The starting design is a 65-residue minibinder set against a 3-hydroxylacyl-ACP dehydratase from Kushneria. All structures and outcomes here are computed predictions rather than measurements, and real binding may differ.

Target sequence: MASLVPHQGPMCLLDHVVNADERHIVAAVISSSNSLFADERGIPVQVALEWMAQASAAWSTLQPREGGTPRQGMLLGARRFEANIDHLALDQPLEVRVSVDTVADSGLGTFEGVLYRAGNTCENDWLAKATLSVLQTPTDA

Starting binder: MRIDFKSPNRFVVAQYTDDKEEIKYMYKLARSLGKSFAKMYGYKKVKIKAKRDKDGTVKFYVTLQ

Here is the predicted structure of the unmutated complex.
């Protein structure tokens, strides 16, 4: 089985954390950093599923109990995936917002993910959303 | 629509539908997602197999290798 550990840097698809607390995280995505996934119409919107999984891992890393140990999120599934757009423009600033539903001691968590244009203030203007199952694991130091 | 990851390199896109345009979209989604995930996780090939269950659920099984 091929390695599932992403290469440092090139496999991190998020730009930076905008905001985080005990129940949610907002992370910025720069579309041009994800151009590898683009076709003639832009980035397929379902790439956001991995953005949401990575945001959940960043959220886990930032929690006080973790002491800052880096985490990666293994996407186990998505339910109720919905999108209002098929492709994302390469010059479009984006934000992924993830809310925590549950997290078990094993690291298995359920999260609600939503993709917005950066700076969006209207909840109804979402681009994609899903309920995610993610396994949070420590990364190799 | 749902996406289930059965193992690190295998997932299925599934939906209950008999709408041909939805099935066509499901295939395009499965292929596009497979290509993206193959690049993310360092796989070189995407294989897709289609199946319809007796209950009408359409499934596209994606294997990365």
């Amino acid at each position: 089985m091929a390695s599932l550990v992403p290469h440092q840097g090139p496999m991190c698809l998020l730009d930076h954390v905008v905001n985080a607390d005990e129940r949610h995280i907002v992370a910025a995505v720069i579309s041009s950093s994800n151009s590898l996934f683009a076709d003639e119409r832009g980035i397929p919107v379902q790439v956001a599923l991995e953005w949401m999984a990575q945001a959940s891992a960043a959220w886990s890393t930032l929690q006080p109990r973790e002491g800052g140990t880096p985490r990666q999120g293994m996407l186990l599934g998505a339910r109720r995936f919905e999108a209002n757009i098929d492709h994302l423009a390469l010059d479009q600033p984006l934000e992924v917002r993830v809310s925590v539903d549950t997290v078990a001691d094993s690291g298995l968590g359920t999260f609600e993910g939503v993709l917005y244009r950066a700076g969006n203030t209207c909840e109804n203007d979402w681009l994609a959303k899903a309920t995610l199952s993610v396994l949070q694991t420590p990364t190799d130091a | 629509m749902r996406i289930d990851f059965k193992s690190p390199n295998r997932f299925v896109v599934a939906q209950y539908t008999d709408d041909k345009e939805e099935i066509k979209y499901m295939y395009k989604l499965a292929r596009s997602l497979g290509k993206s995930f193959a690049k993310m996780y360092g796989y070189k090939k995407v294989k897709i197999k289609a199946k319809r269950d007796k209950d009408g659920t359409v499934k596209f099984y994606v294997t990365l290798q």

The binder's first strand pairs with a target strand, with backbone hydrogen bonds from Ile3 and Phe5 to target Ala78 and Leu76, respectively. Binder Arg2 and Asp4 both meet target Arg79. Along the binder's helix, Leu29, Ser32 and Leu33 surround target Gln46, while Phe37 rests on target Leu75. Farther along, binder Lys39, Met40 and Tyr41 cover a patch that includes target Leu36, Phe37 and Glu50.

Trial 1 tests D4S/M40V. Binder Asp4 forms a salt bridge with target Arg79, and Met40 lies against target Leu13, Phe37 and Glu50. The predicted outcome is a loss of affinity, so the starting design remains the running best. The variant cannot be placed reliably. Removing the charge pair or shortening the methionine could be responsible.

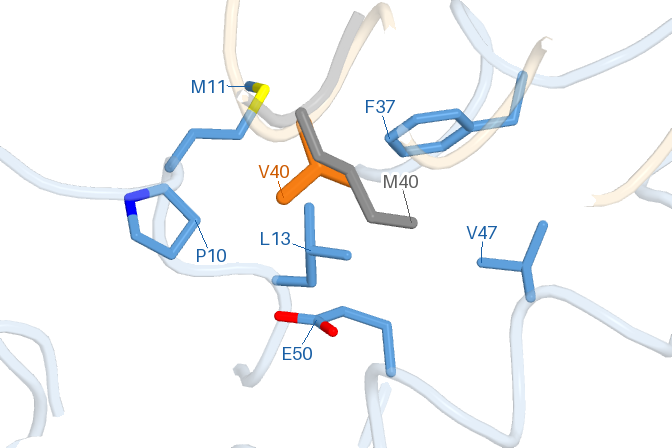
M40V is shown with the old side chain in gray, the new one in orange, and target residues including Leu13, Phe37 and Glu50 in blue. Here and below, any dashes link polar atoms that lie close in one sampled model; some don't hold up in repeat predictions, and the text doesn't count them.

Trial 2 makes the replacement L29T, where the binder's helix leans on target Gln46. The binding outlook is predicted to be positive, and L29T is carried forward. Thr29 keeps that contact, while binder Ser32 now nestles against the same glutamine and Leu33 reaches target Leu49. A smaller, more polar side chain may let the helix settle closer.

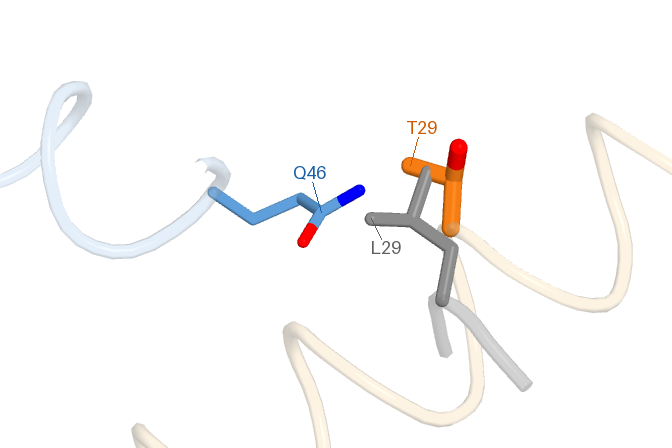
L29T is shown beside target Gln46.

Trial 3 tests K39Y/Y41M. Binder Lys39 hydrogen-bonds to the backbone of target Leu36 and lies along that residue and target Phe37; binder Tyr41 now rests on target Pro10. Under these replacements, the interface is expected to become much weaker, and they are dropped. No dependable pose emerges. Loss of the lysine's hydrogen bond is a plausible cause, as is loss of the ring against proline.

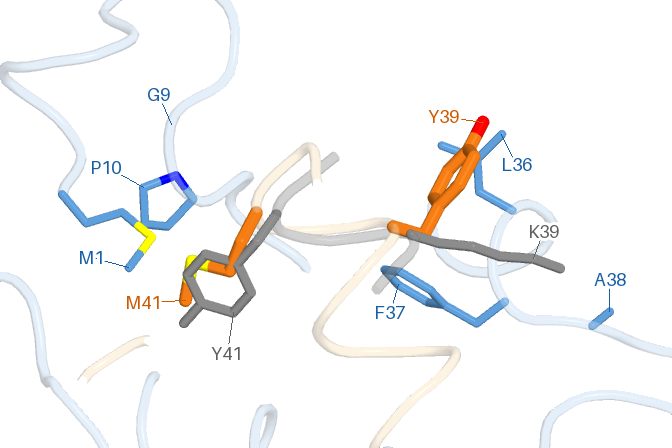
K39Y/Y41M is shown with nearby target residues, including Pro10, Leu36 and Phe37.

Trial 4 tests I3W/K39S. Binder Ile3 pairs with and touches target Ala78, while Lys39 meets target Leu36 and Phe37. If we introduce this pair, the prediction is much looser binding, so it is set aside. The binder's placement is uncertain. Tryptophan may crowd the paired strands, and serine may be too short to stand in for lysine.

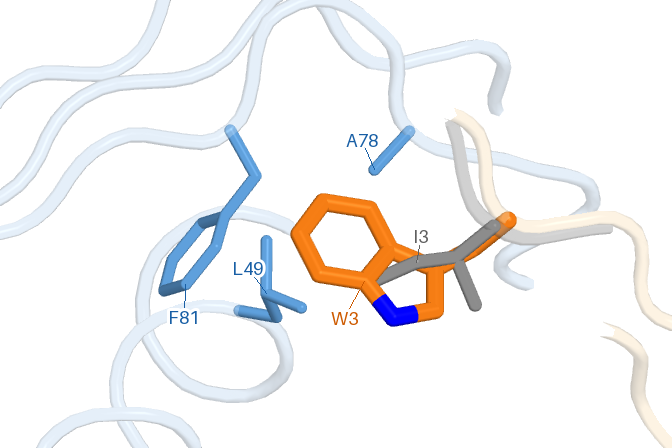
I3W is laid onto the earlier design's pose, near target Leu49, Ala78 and Phe81.

Trial 5, I3L/K39S, replaces the same isoleucine at target Ala78 and lysine at target Leu36 and Phe37. In silico, the variant's affinity declines sharply relative to the running best, which stands. Again there is no reliable pose. The shared K39S is a natural suspect, but it is never tested alone, and position 3 may be sensitive too.

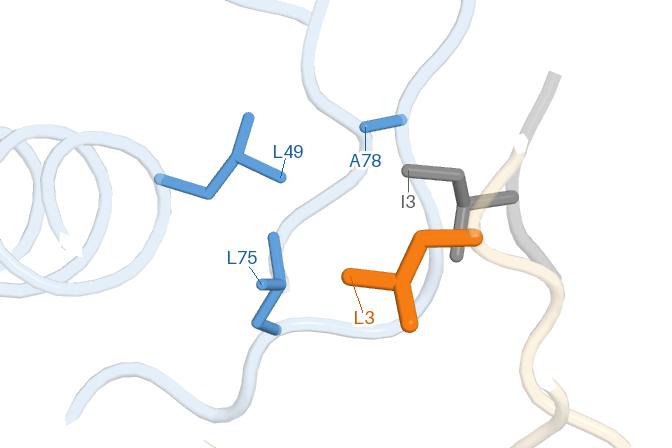
I3L is shown near target Leu49, Leu75 and Ala78.

Trial 6 tests S36I, at a binder helix serine that only grazes target Phe37, Pro44 and Val47. The predicted outcome is a large gain of affinity, and S36I joins the running best. Ile36 fits against target Phe37, Gln46 and Val47. It probably fills a largely hydrophobic gap that the small, polar serine leaves open.

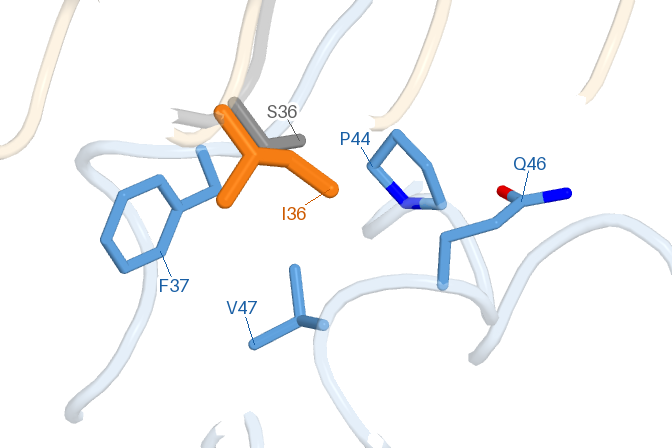
S36I is shown among target Phe37, Pro44, Gln46 and Val47.

Trial 7 tests L33Y, where the binder's leucine touches target Gln46 and Leu49. The computed binding outlook is strongly negative, and leucine stays. Tyr33 keeps both contacts and adds a hydrogen bond to target Glu50. Elsewhere, binder Met40 gains target Leu13, and binder Phe5 loses target Gly77. These contacts do not explain so large an effect, though the ring may be too bulky here.

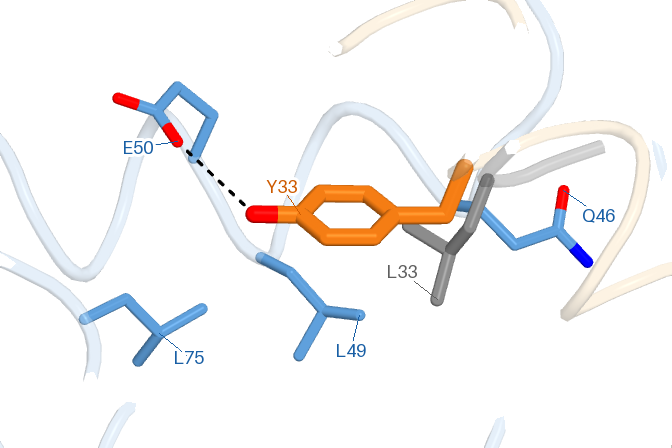
L33Y is shown with target Gln46, Leu49, Glu50 and Leu75.

Trial 8 tests R2D/D4K on the binder's first strand. Arg2 lies against the like-charged target Arg79, and Asp4 by now only brushes target Leu76 and Gly77. The modelled interface becomes stronger, and both replacements are kept. Asp2 touches target Arg79 and hydrogen-bonds to the backbone of target Arg80, while Lys4 remains peripheral. Binder Met1 and Ile3 gain target Phe81, and Thr29 gains a hydrogen bond to target Gln46, although Phe5 loses target Gly77. Relief of charge repulsion is a likely contributor, but neither replacement is isolated.

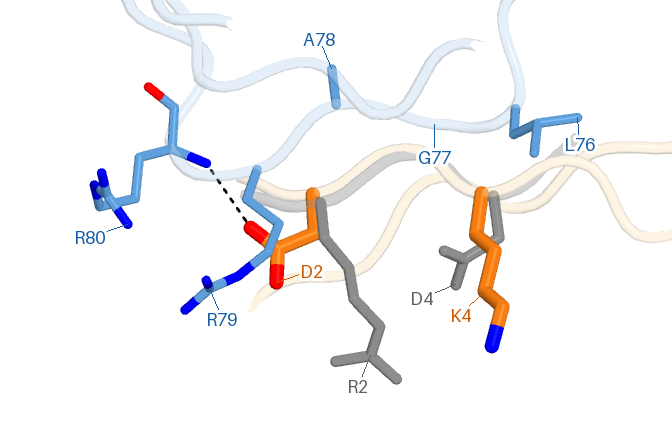
R2D/D4K is shown along the target strand from Leu76 to Arg80.

Trial 9 tests K44S in the binder's third strand, where the lysine has no lasting contact with the target. If we introduce it, we expect binding to hold about steady, and it is not adopted. Serine makes no lasting contact either, which probably explains the indifference.

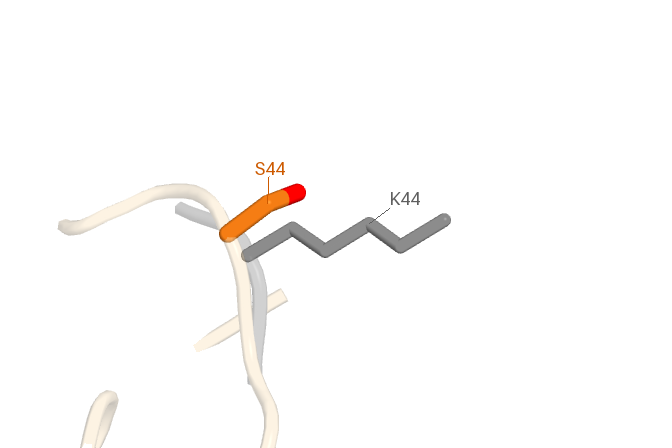
K44S is shown with no target residue close enough to draw.

Trial 10, L33R, returns to the binder leucine that meets target Gln46 and Leu49. Computed affinity falls far below that of the running best, which is unchanged. Arg33 keeps target Leu49 and forms a salt bridge with target Glu50, but leaves the glutamine. Binder Met1 and Ile3 lose target Phe81, while Phe5 regains target Gly77. As with tyrosine, a polar bond seems a poor exchange for leucine's compact, nonpolar fit.

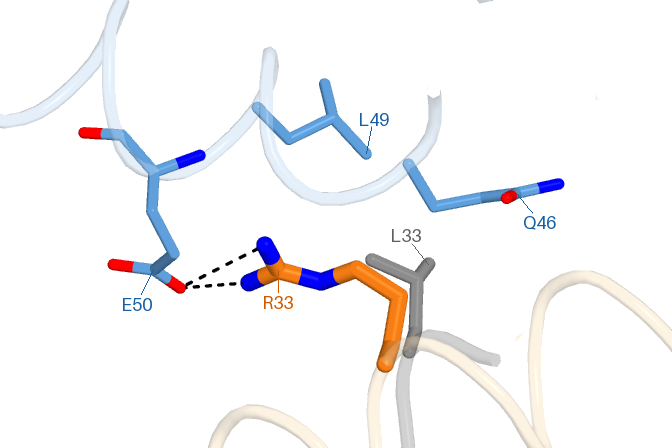
L33R is shown with target Gln46, Leu49 and Glu50.

Trial 11 tests I36M, where the binder's isoleucine sits against target Phe37, Gln46 and Val47. The predicted outcome is essentially no change in affinity, so Ile36 remains. Methionine trades target Gln46 for Glu50. Binder Tyr25 gains a hydrogen bond to target Gln46 and Ser32 reaches target Pro44, while Ile3 loses target Phe81. Either hydrophobic side chain appears able to fill this space.

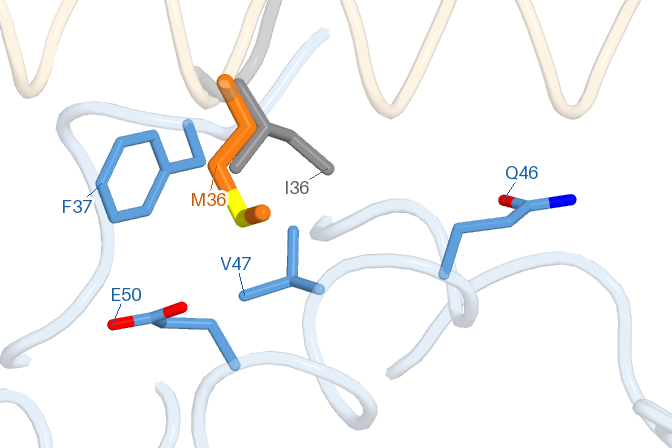
I36M is shown among target Phe37, Gln46, Val47 and Glu50.

Trial 12 tests K4L, at a binder lysine that skims target Leu76 and Gly77. The predicted binding outlook is neutral, and Lys4 stays. Leucine is just as loosely engaged, suggesting that a positive charge here contributes little.

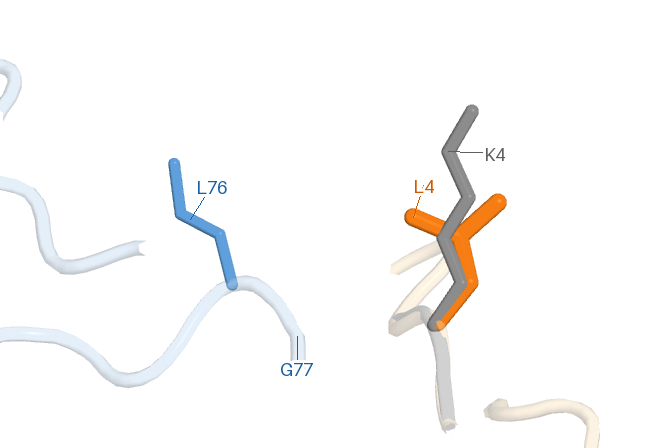
K4L is shown beside target Leu76 and Gly77.

Trial 13 tests I3M. Binder Ile3 shares a backbone hydrogen bond with target Ala78 and touches target Phe81. The interface is predicted to become weaker, and the replacement is discarded. The binder takes a different pose, with Met3 against target Ala58. Isoleucine's branching near the backbone favors strands and may help hold the original pairing.

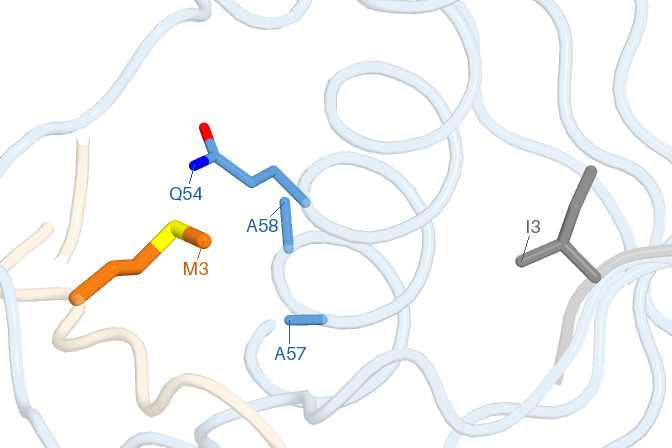
I3M is shown near target Gln54, Ala57 and Ala58, with the old binder laid onto the new pose.

Trial 14 tests F5M/S32N. Binder Phe5 covers target Leu75 and Leu76 and pairs with the latter's backbone, while Ser32 touches target Gln46. If we introduce both, the prediction is tighter binding, and the variant becomes the running best. Met5 keeps both interactions with target Leu76 but leaves Leu75. Asn32 meets target Pro44 and Gln46, and both it and binder Tyr25 hydrogen-bond to that glutamine. This richer polar network may account for the gain, although the methionine could also contribute.

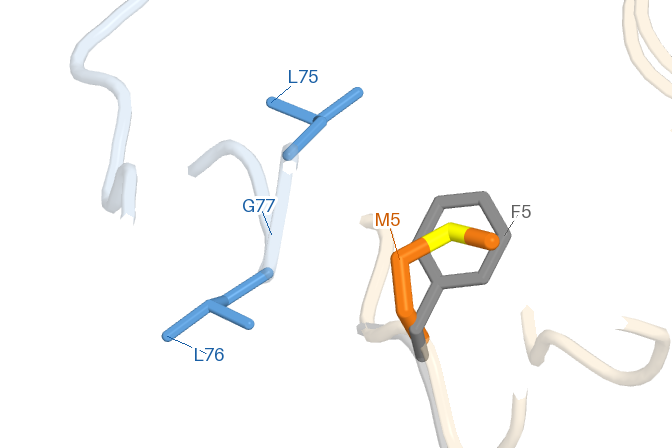
F5M is shown with target Leu75, Leu76 and Gly77.

Trial 15 tests I36N/M40V in the binder's helix. Ile36 contacts target Phe37, Gln46 and Val47, and Met40 contacts target Phe37 and Glu50. In silico, affinity declines steeply relative to the running best, and neither replacement is kept. Asn36 loses target Gln46, and Val40 loses target Glu50. A polar amide on a hydrophobic surface and a shorter neighbor could both be costly.

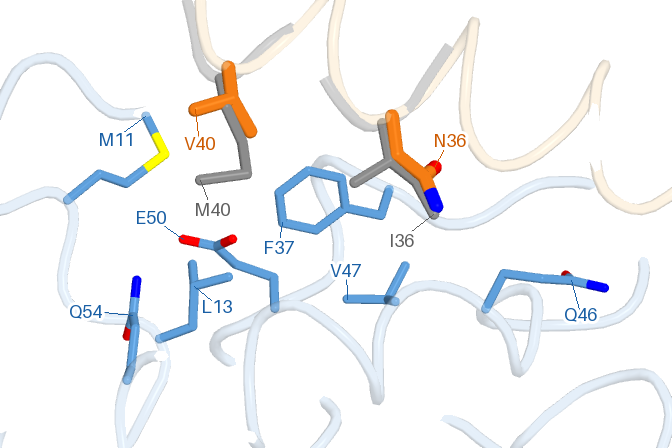
I36N/M40V is shown with target residues including Phe37, Gln46, Val47 and Glu50.

Trial 16 tests M1Y/Y41M. Binder Met1 makes backbone hydrogen bonds with target Arg80 and Phe81 and touches the phenylalanine, while Tyr41 rests on target Pro10. The predicted outcome is a large loss of affinity, and the pair is dropped. Tyr1 preserves the methionine's contacts, but Met41 has no lasting partner, and binder Ile3 loses target Phe81. Y41M also features in trial 3, which suggests that the ring matters without proving it.

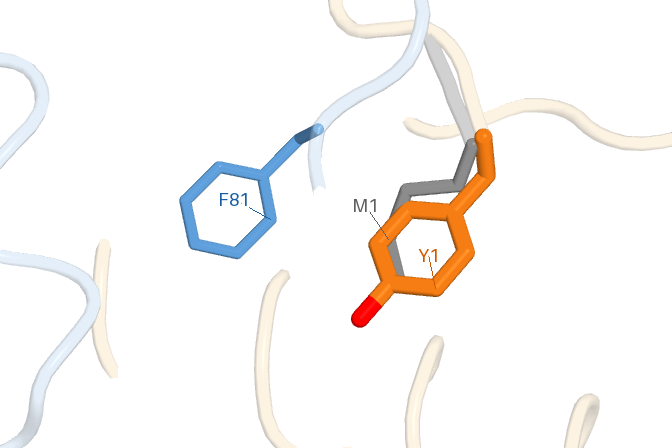
M1Y is shown beside target Phe81.

The best design overall is that of trial 14, which carries R2D/D4K/F5M/L29T/S32N/S36I. It is predicted to bind far better than the starting design, and its interface is modelled with confidence.

Final binder: MDIKMKSPNRFVVAQYTDDKEEIKYMYKTARNLGKIFAKMYGYKKVKIKAKRDKDGTVKFYVTLQ

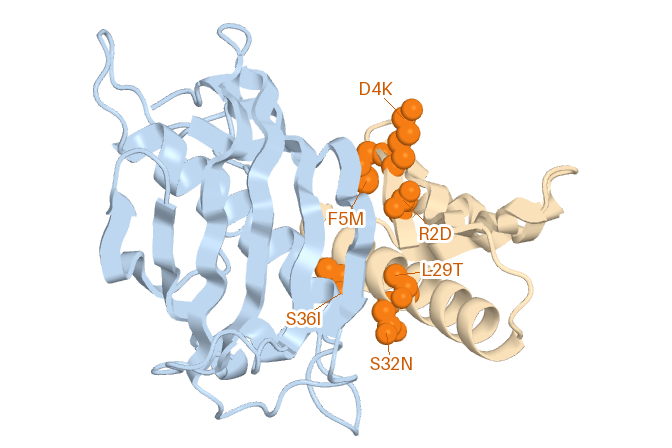
The final complex is shown with the target in pale blue, the binder in pale orange, and side chains that differ from the start as orange spheres.

Against this target, the predictions favor a binder that combines a paired strand with a closely fitted helix. Binder positions 1, 3 and 5 supply backbone hydrogen bonds along target Leu76 to Phe81, with isoleucine preferred at 3. Aspartate at 2 appears to suit target Arg79, while position 4 accepts lysine or leucine. On the helix, the clearest preference is for a hydrophobic side chain at 36, isoleucine or methionine, over target Phe37 and Val47. Binder Tyr25, Thr29 and Asn32 offer hydrogen bonds to target Gln46, beside a compact leucine at 33.

The predictions also favor keeping the binder's long Lys39 and Met40 over target Phe37 and its aromatic Tyr41 at target Pro10, though that evidence comes only from paired replacements. They argue against bulky polar or charged residues at binder position 33, even ones that bond to target Glu50, against small polar residues at 36, and probably against a positive charge at 2.